Swapping residues in a nanobody against a Lentimonas protein

The target is an unannotated protein from an unclassified Lentimonas, possibly just one domain of it: MNSTASDIHGHKVIEMMVASGDQYSTERLQAAIDETFGAESKFCTCEEDHLSSKELIELLWTKGKFIGTKDAFTFDTEHKSDCHG

The starting binder is a 122-residue nanobody (VHH): QVQLQESGGGLVQAGGSLRLSCAASGNIRTFLTMGWYRQAPGKEREFVASINILGDTDYADSVKGRFTISRDNAKNTVYLQMNSLKPEDTAVYYCAVSFTFLEPGSEEYDYWGQGTQVTVSS

Co-folded model of the target and the binder:
Amino acid sequence: MNSTASDIHGHKVIEMMVASGDQYSTERLQAAIDETFGAESKFCTCEEDHLSSKELIELLWTKGKFIGTKDAFTFDTEHKSDCHG
Amino acid sequence: QVQLQESGGGLVQAGGSLRLSCAASGNIRTFLTMGWYRQAPGKEREFVASINILGDTDYADSVKGRFTISRDNAKNTVYLQMNSLKPEDTAVYYCAVSFTFLEPGSEEYDYWGQGTQVTVSS
């Protein structure tokens, strides 16, 4: 784990999304994250820490991790990234 | 229930190559981590390589530069290309898959294959 002790790694959000198989809107994903991990949780990636759920979702969009539109998207299982801790 | 089937093992001379495949069947979601392990007679099972859904790979030091792990998500299959084989690579090779992200070398995989024999003669 390359985060602070209190942060939840973004991998956990990816695990949730893939396990559900659901298509999300930004609002629905944020609600699912809050329900699963708690509304006050902070998140990290290999590049950033102390992210809110909203900031994490936007980061994943910016990094090209989702496919679809902001109203209807899934995690892109065909996209490759290089995230080393 | 996921079932894993390894293939591609066999006998090869030192310096040769083999390509292992491991196909998953059953009621399958997309795996987040897939890996290869091996066990030689009289030794404990050891990590060989892993790959996650993000494309990150990791390798045991003993195989770096010689082995390449890859995956085909549409076929639920993980591969191990083994080049420049040495007698020390002789082992039963196991594939493993998980619905979670795992650290390199973790053995907390959800499902394990039955193994395929690789024998490298000098």
């Amino acid at each position: 784990m390359n985060s602070t002790a209190s942060d939840i790694h973004g991998h956990k959000v990816i695990e949730m999304m893939v396990a559900s198989g659901d298509q999300y809107s930004t609002e629905r994903l944020q609600a699912a994250i809050d329900e699963t991990f708690g509304a006050e949780s902070k998140f990290c990636t290999c590049e950033e820490d102390h992210l809110s759920s909203k900031e994490l979702i936007e980061l994943l969009w910016t990094k090209g991790k989702f496919i679809g539109t902001k109203d209807a998207f899934t995690f892109d299982t065909e996209h490759k990234s290089d995230c080393h801790g | 229930q996921v079932q894993l089937q390894e293939s591609g093992g066999g006998l090869v001379q030192a310096g040769g190559s083999l390509r292992l495949s491991c196909a998953a069947s059953g009621n399958i979601r997309t795996f987040l981590t897939m890996g290869w392990y091996r066990q030689a007679p009289g030794k404990e099972r050891e990590f060989v390589a892993s790959i996650n859904i993000l494309g990150d790979t990791d390798y045991a030091d003993s195989v770096k530069g010689r082995f390449t792990i890859s995956r085909d998500n549409a076929k639920n299959t993980v591969y191990l290309q083994m080049n420049s084989l040495k007698p020390e690579d002789t082992a039963v090779y196991y594939c493993a898959v998980s619905f979670t992200f795992l650290e390199p070398g973790s053995e907390e995989y959800d499902y394990w294959g039955q193994g395929t024999q690789v024998t490298v003669s000098s």

The site on the target has a helical part, with H11, I14, E15, V18 and A19, and a loop part, with K65, F75 and T77 through K80. Numbering runs straight along each chain, with no antibody scheme. Every structure and binding outcome here is computed, and none has been measured. Each trial is compared with the working design, meaning the best so far. At first that is the starting nanobody, which the prediction cannot place on the target with confidence.

Trial 1 swaps L54N in the binder's CDR2, and computed binding goes down. A hydrophobic side chain becomes a small polar amide, but neither version has a dependable placement, so no contacts can explain the drop. L54 stays.

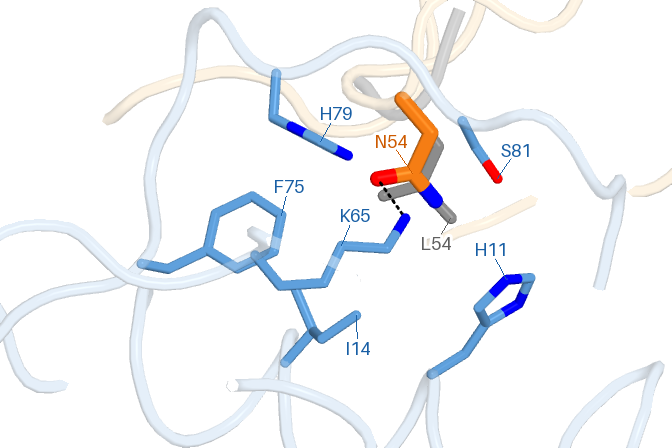
L54N near target H11, K65 and F75, with the old side chain in gray, the new one in orange and target residues in blue. These views use one predicted model apiece and draw its polar contacts as dashes; only those that persist from model to model count as bonds in the text.

Trial 2 makes D56Y, also in CDR2, and gives a poorer predicted binder. Trading a negative charge for an aromatic ring leaves the complex unresolved, and the reason for the loss is unclear. D56 stays.

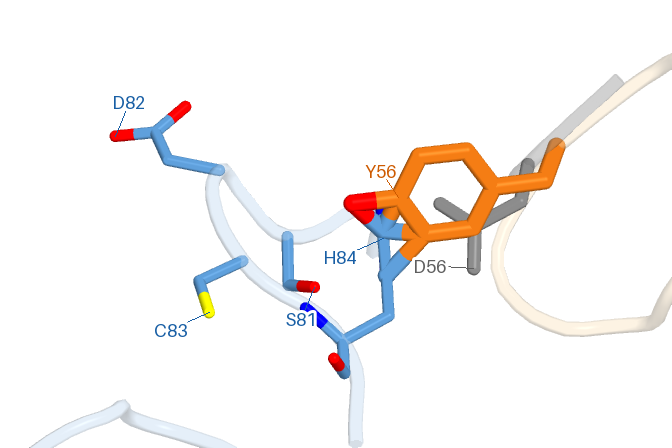
D56Y beside target S81, D82, C83 and H84.

Trial 3 puts F101R into CDR3 and is predicted to bind worse. A flat, nonpolar ring gives way to a long cation. Again there are no reliable contacts to compare, and F101 remains.

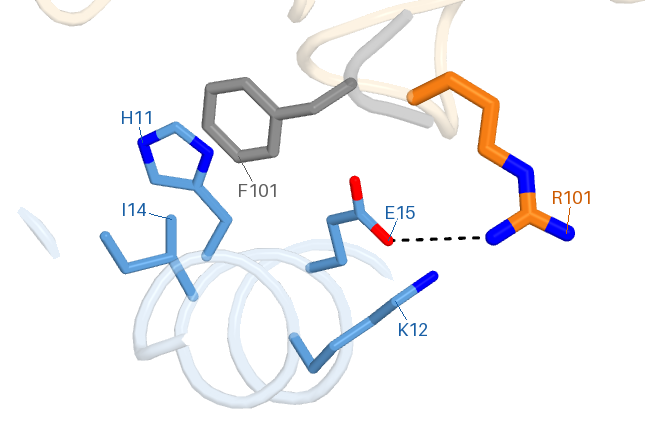
F101R with target H11, K12, I14 and E15.

Trial 4 is G55F in CDR2, and computed binding goes up. The nanobody now has a credible position on the target, with the new ring lying against target E78 and K80. Both are charged at the tip, but their carbon stems offer a surface to pack on, which glycine has no side chain to use. That packing plausibly anchors the loop. F55 enters the working design.

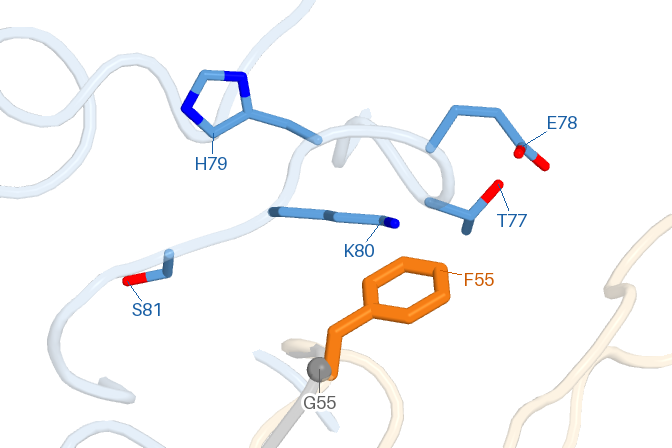
G55F alongside the target loop from T77 to S81.

Trial 5 combines F55N with F101M and is predicted to be very damaging. In the working design, F55 covers target E78 and K80, while F101 rests on target H11, I14 and E15 and hydrogen bonds to E15 through its backbone. With both rings gone, the docking becomes uncertain. Asparagine is small and polar and methionine is flexible, so either could be a weak substitute. Neither is kept.

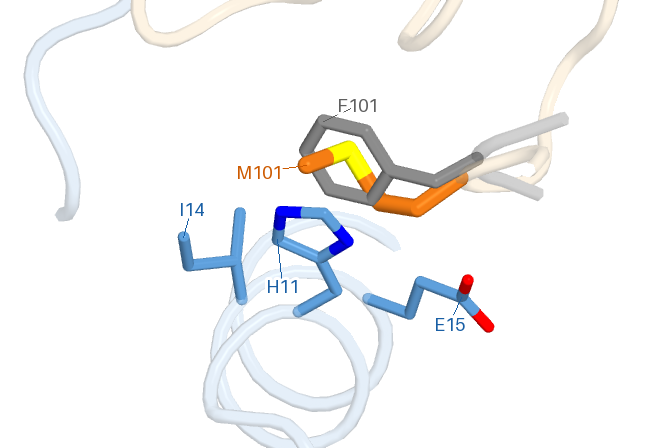
F101M next to target H11, I14 and E15.

Trial 6 tries T100H in CDR3, and computed binding is essentially unchanged. Threonine packs against target E15, whereas histidine hydrogen bonds to it. The exchange looks even, perhaps because a bond to an exposed carboxylate has to compete with water. The working design keeps T100.

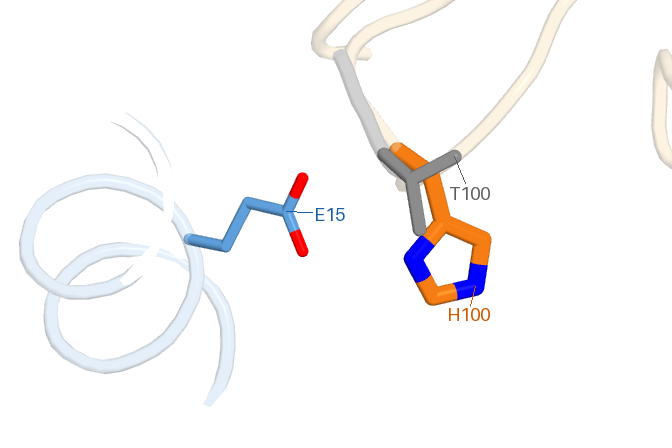
T100H and target E15.

Trial 7 swaps L32Y in CDR1, producing a much poorer predicted binder. Leucine sits against E15 and V18 on the target helix, and with tyrosine the model no longer settles on a binding mode. The likely problem is a long, rigid ring in a space suited to a compact aliphatic group. The swap is dropped.

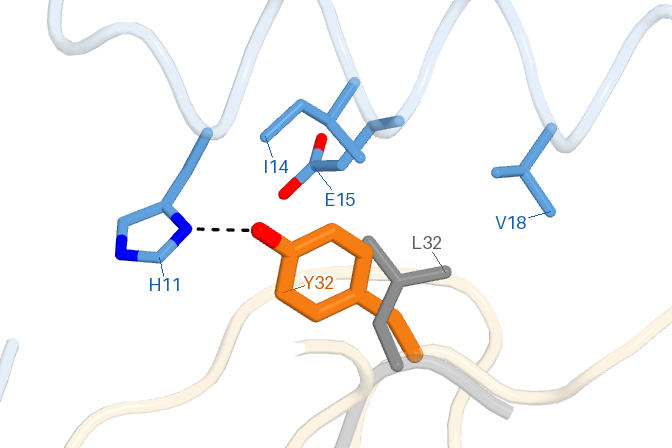
L32Y facing target H11, I14, E15 and V18.

Trial 8 pairs L32I with L54E and is predicted to bind far better. I32 keeps leucine's packing on target E15 and V18. The bigger change is at binder position 54, where leucine lay against target K65, F75 and H84 and made a backbone-to-backbone hydrogen bond with S81. Glutamate instead forms a salt bridge with target K65 and a hydrogen bond to H11. Binder D56 also loses its hydrogen bond to target H84.

An acid suits a spot between a lysine and a histidine, so E54 is the more obvious explanation, though the two swaps are not tested apart. Both are carried forward.

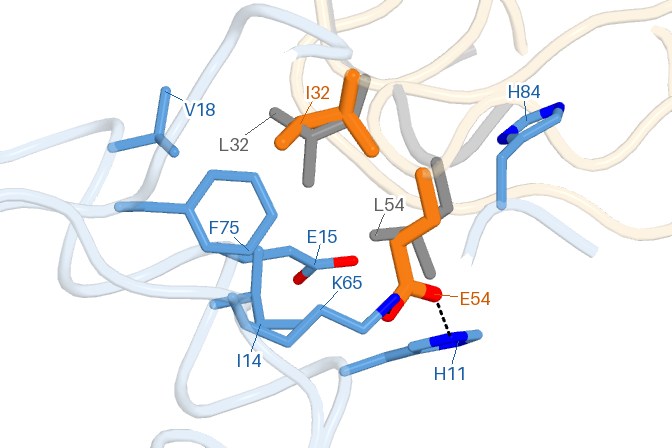
L54E and L32I among target H11, E15, V18, K65 and F75.

Trial 9 brings R29K in CDR1 together with I53V and D58Y in CDR2, and the result is a better predicted binder. Like arginine, K29 packs on target A19 and hydrogen bonds to its backbone. V53 lies on target F75 and T77 just as isoleucine did, and binder position 58 has no consistent contact in either form. What is new is that binder T30 packs on target V18. A small settling of the loops could be responsible, but the contacts single out no swap. All three join the working design.

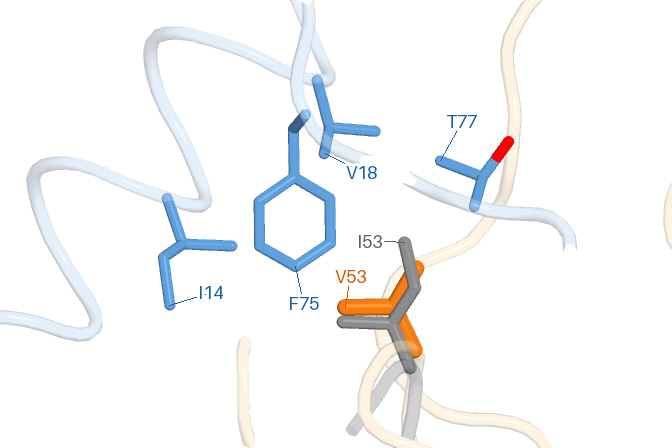
I53V with target I14, V18, F75 and T77.

Trial 10 makes I32F, F55V and F101Y, and computed binding falls sharply. The variant has no convincing placement. Before, I32 packed on target E15 and V18, F55 along target T77 through K80, and F101 on target H11, I14 and E15. Phenylalanine at 32 may crowd the helix, as suspected for tyrosine; valine probably covers too little of the loop; and Y101 adds a hydroxyl that needs room and a partner. The blame cannot be divided, and all are discarded.

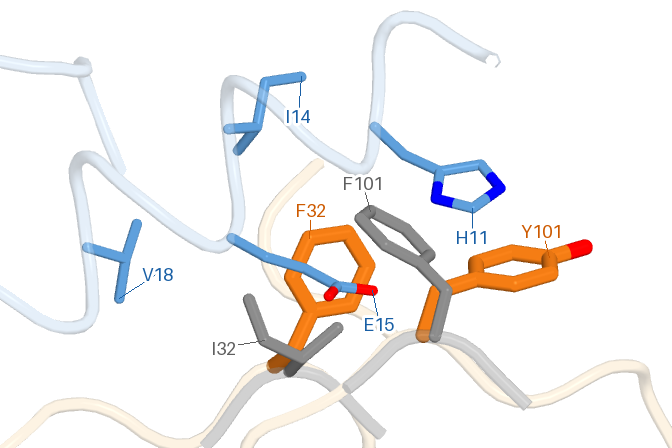
F101Y and I32F against target H11, I14, E15 and V18.

Trial 11 joins V53L to E54F and is predicted to bind much worse. L53 still packs on target F75 and T77. F54 packs on target H11, I14 and F75 and makes a backbone-to-backbone hydrogen bond with S81, but glutamate's links to K65 and H11 are gone, and binder T30 comes off target V18. Added hydrophobic contact apparently does not make up for the lost polar pairing, although L53 may contribute too. Neither is adopted.

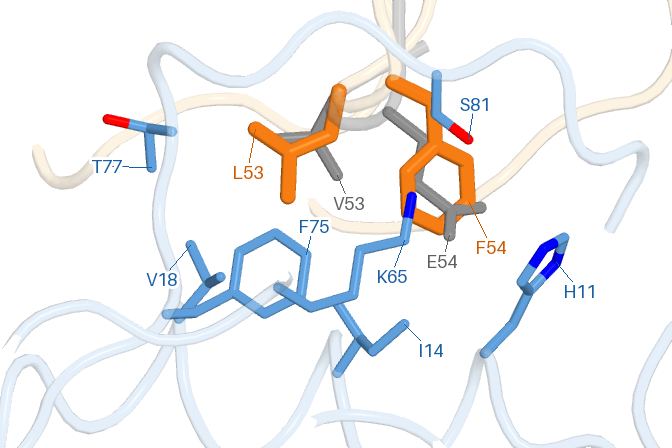
E54F and V53L near target H11, I14, K65, F75 and T77.

Trial 12, K29R with F55E, is predicted to be heavily damaging. R29 only grazes target A19, where lysine packed and hydrogen bonded. E55 scarcely reaches target E78, H79 and K80, and phenylalanine's contact with T77 is lost. Since arginine engaged A19 in earlier designs, F55E is the stronger suspect: it removes the broad ring and puts a negative charge near target E78. K29 and F55 stay.

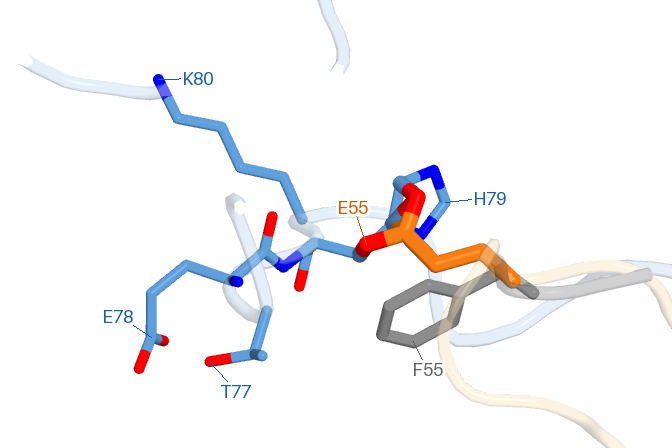
F55E beside target T77, E78, H79 and K80.

Trial 13 makes T30I and F101H, and computed binding drops steeply. I30 retains threonine's packing on target V18 and T77. H101 keeps the backbone hydrogen bond to target E15, packs on H9 and H11, and gains a hydrogen bond to H11, but it no longer packs on I14 or E15. Binder V53 also loses target T77. One reading is that the smaller, polar ring abandons valuable nonpolar contact, though T30I is not cleared. Both are left out.

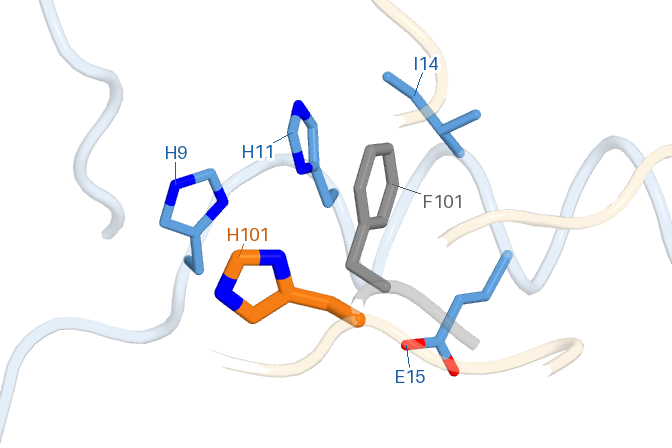
F101H with target H9, H11, I14 and E15.

Trial 14 combines V53I, T100S and F101E into a far poorer predicted binder. Its position on the target is uncertain, so only the old contacts are a guide: V53 on target F75 and T77, T100 on E15, and F101 on H11, I14 and E15. Earlier designs accommodated I53, and serine removes only a methyl group. F101E seems the likeliest cause, since it replaces a nonpolar ring with an acid beside the target's acidic E15. None is kept.

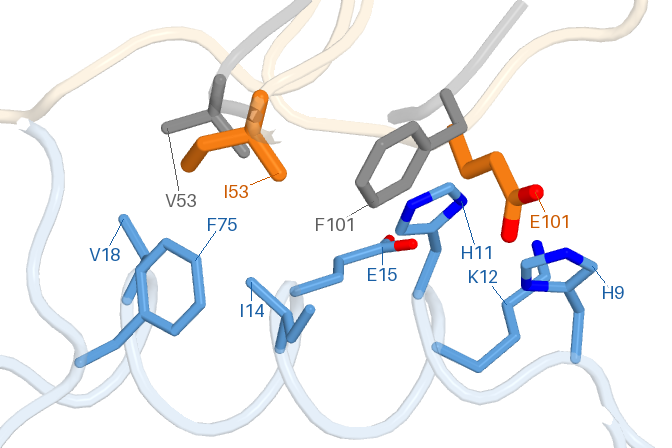
F101E and V53I near target H11, I14, E15, V18 and F75.

Trial 15 pairs E54S with F99H in CDR3, and is predicted to bind worse. Serine still hydrogen bonds to target K65, but the salt bridge and the bond to target H11 are lost. Binder position 99 only brushes target E15 with either side chain. This suggests that glutamate's charge and reach matter, with the caveat that F99H could affect the shape of CDR3. The working design is unchanged.

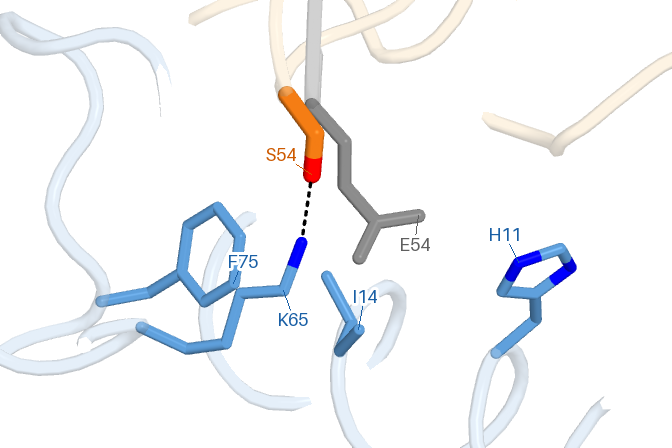
E54S with target H11, I14, K65 and F75.

Trial 16 swaps V53T and F99V, and computed binding goes down a long way. T53 holds on to target F75 but loses T77, while V99, like phenylalanine, hardly meets target E15. Elsewhere, binder T30 leaves target T77 and binder F55 leaves H79, though framework residue N73 gains a hydrogen bond to target E78. Threonine is valine's shape with a hydroxyl replacing a methyl, so polarity may be unwelcome here. Alternatively, F99 may support the binder's own loops. Both swaps are dropped.

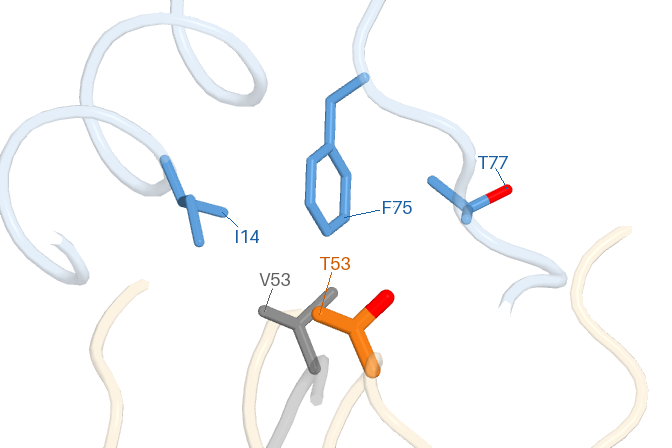
V53T next to target I14, F75 and T77.

Trial 17 makes T30P, T100G and F101I, and is predicted to bind far worse. No trustworthy complex emerges. T30 had packed on target V18 and T77, T100 on E15, and F101 on H11, I14 and E15. Proline restricts the backbone, glycine loosens it and removes a side chain, and isoleucine changes the packing shape, so any of them could do harm. None is carried forward.

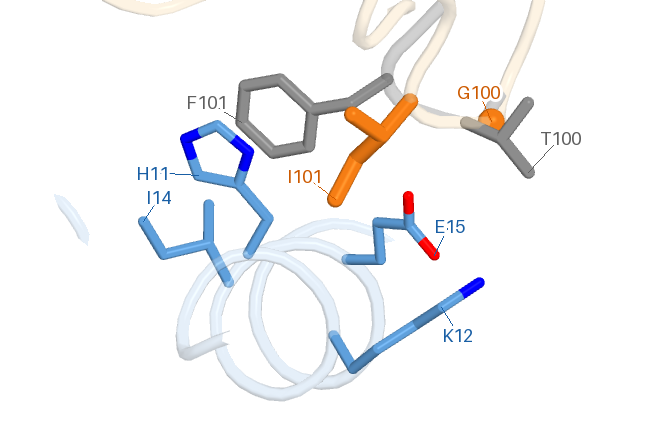
F101I and T100G, laid onto the earlier design's pose, with target H11, K12, I14 and E15.

Trial 18 is F101I alone, and it is predicted to be severely damaging. The model again cannot place the nanobody reliably, so this swap is enough for a loss like the previous one. Isoleucine is hydrophobic too, which suggests that the surface formed by target H11, I14 and E15 needs the breadth and flatness of a phenyl ring. F101 stays.

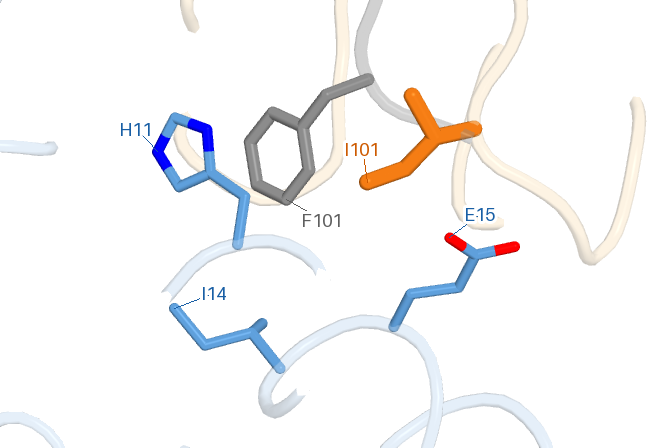
F101I against target H11, I14 and E15.

The best design overall comes from trial 9 and carries R29K, L32I, I53V, L54E, G55F and D58Y. It is predicted to bind far better than the start, with a confidently modelled interface: QVQLQESGGGLVQAGGSLRLSCAASGNIKTFITMGWYRQAPGKEREFVASINVEFDTYYADSVKGRFTISRDNAKNTVYLQMNSLKPEDTAVYYCAVSFTFLEPGSEEYDYWGQGTQVTVSS

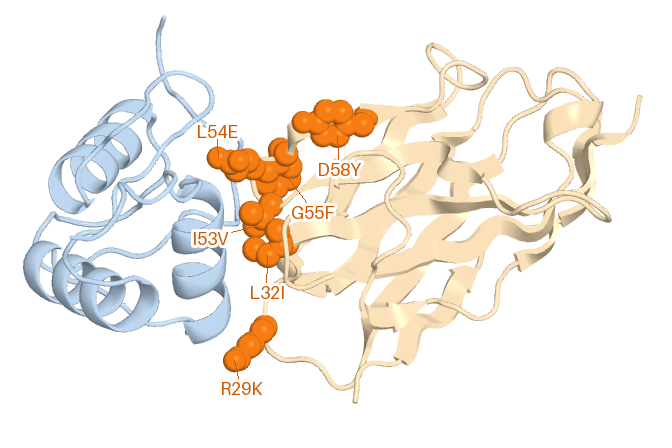
The whole final complex, with the target in pale blue, the binder in pale orange and side chains that differ from the start as orange spheres.

The predictions favor a binder that holds the target's helix and loops together. On the helix, that means phenylalanine at binder position 101 over H11, I14 and E15, and a compact aliphatic residue at 32 against E15 and V18. Binder K29 meets target A19, T30 spans target V18 and T77, and position 100 accepts threonine or histidine beside target E15.

On the loops, they favor phenylalanine at binder position 55 along target T77 to K80, a small hydrophobic residue at 53 on F75 and T77, and glutamate at 54 to pair with K65 and H11. Framework N73 adds a hydrogen bond to the backbone of target T77.

They argue against aromatic rings at binder position 32, smaller or polar residues at 55, giving up the acid at 54, and replacing F101, even with another hydrophobic residue. The evidence is firmest for G55F, L32Y, F101R and F101I, each made alone, while much of the rest is inferred from combined swaps.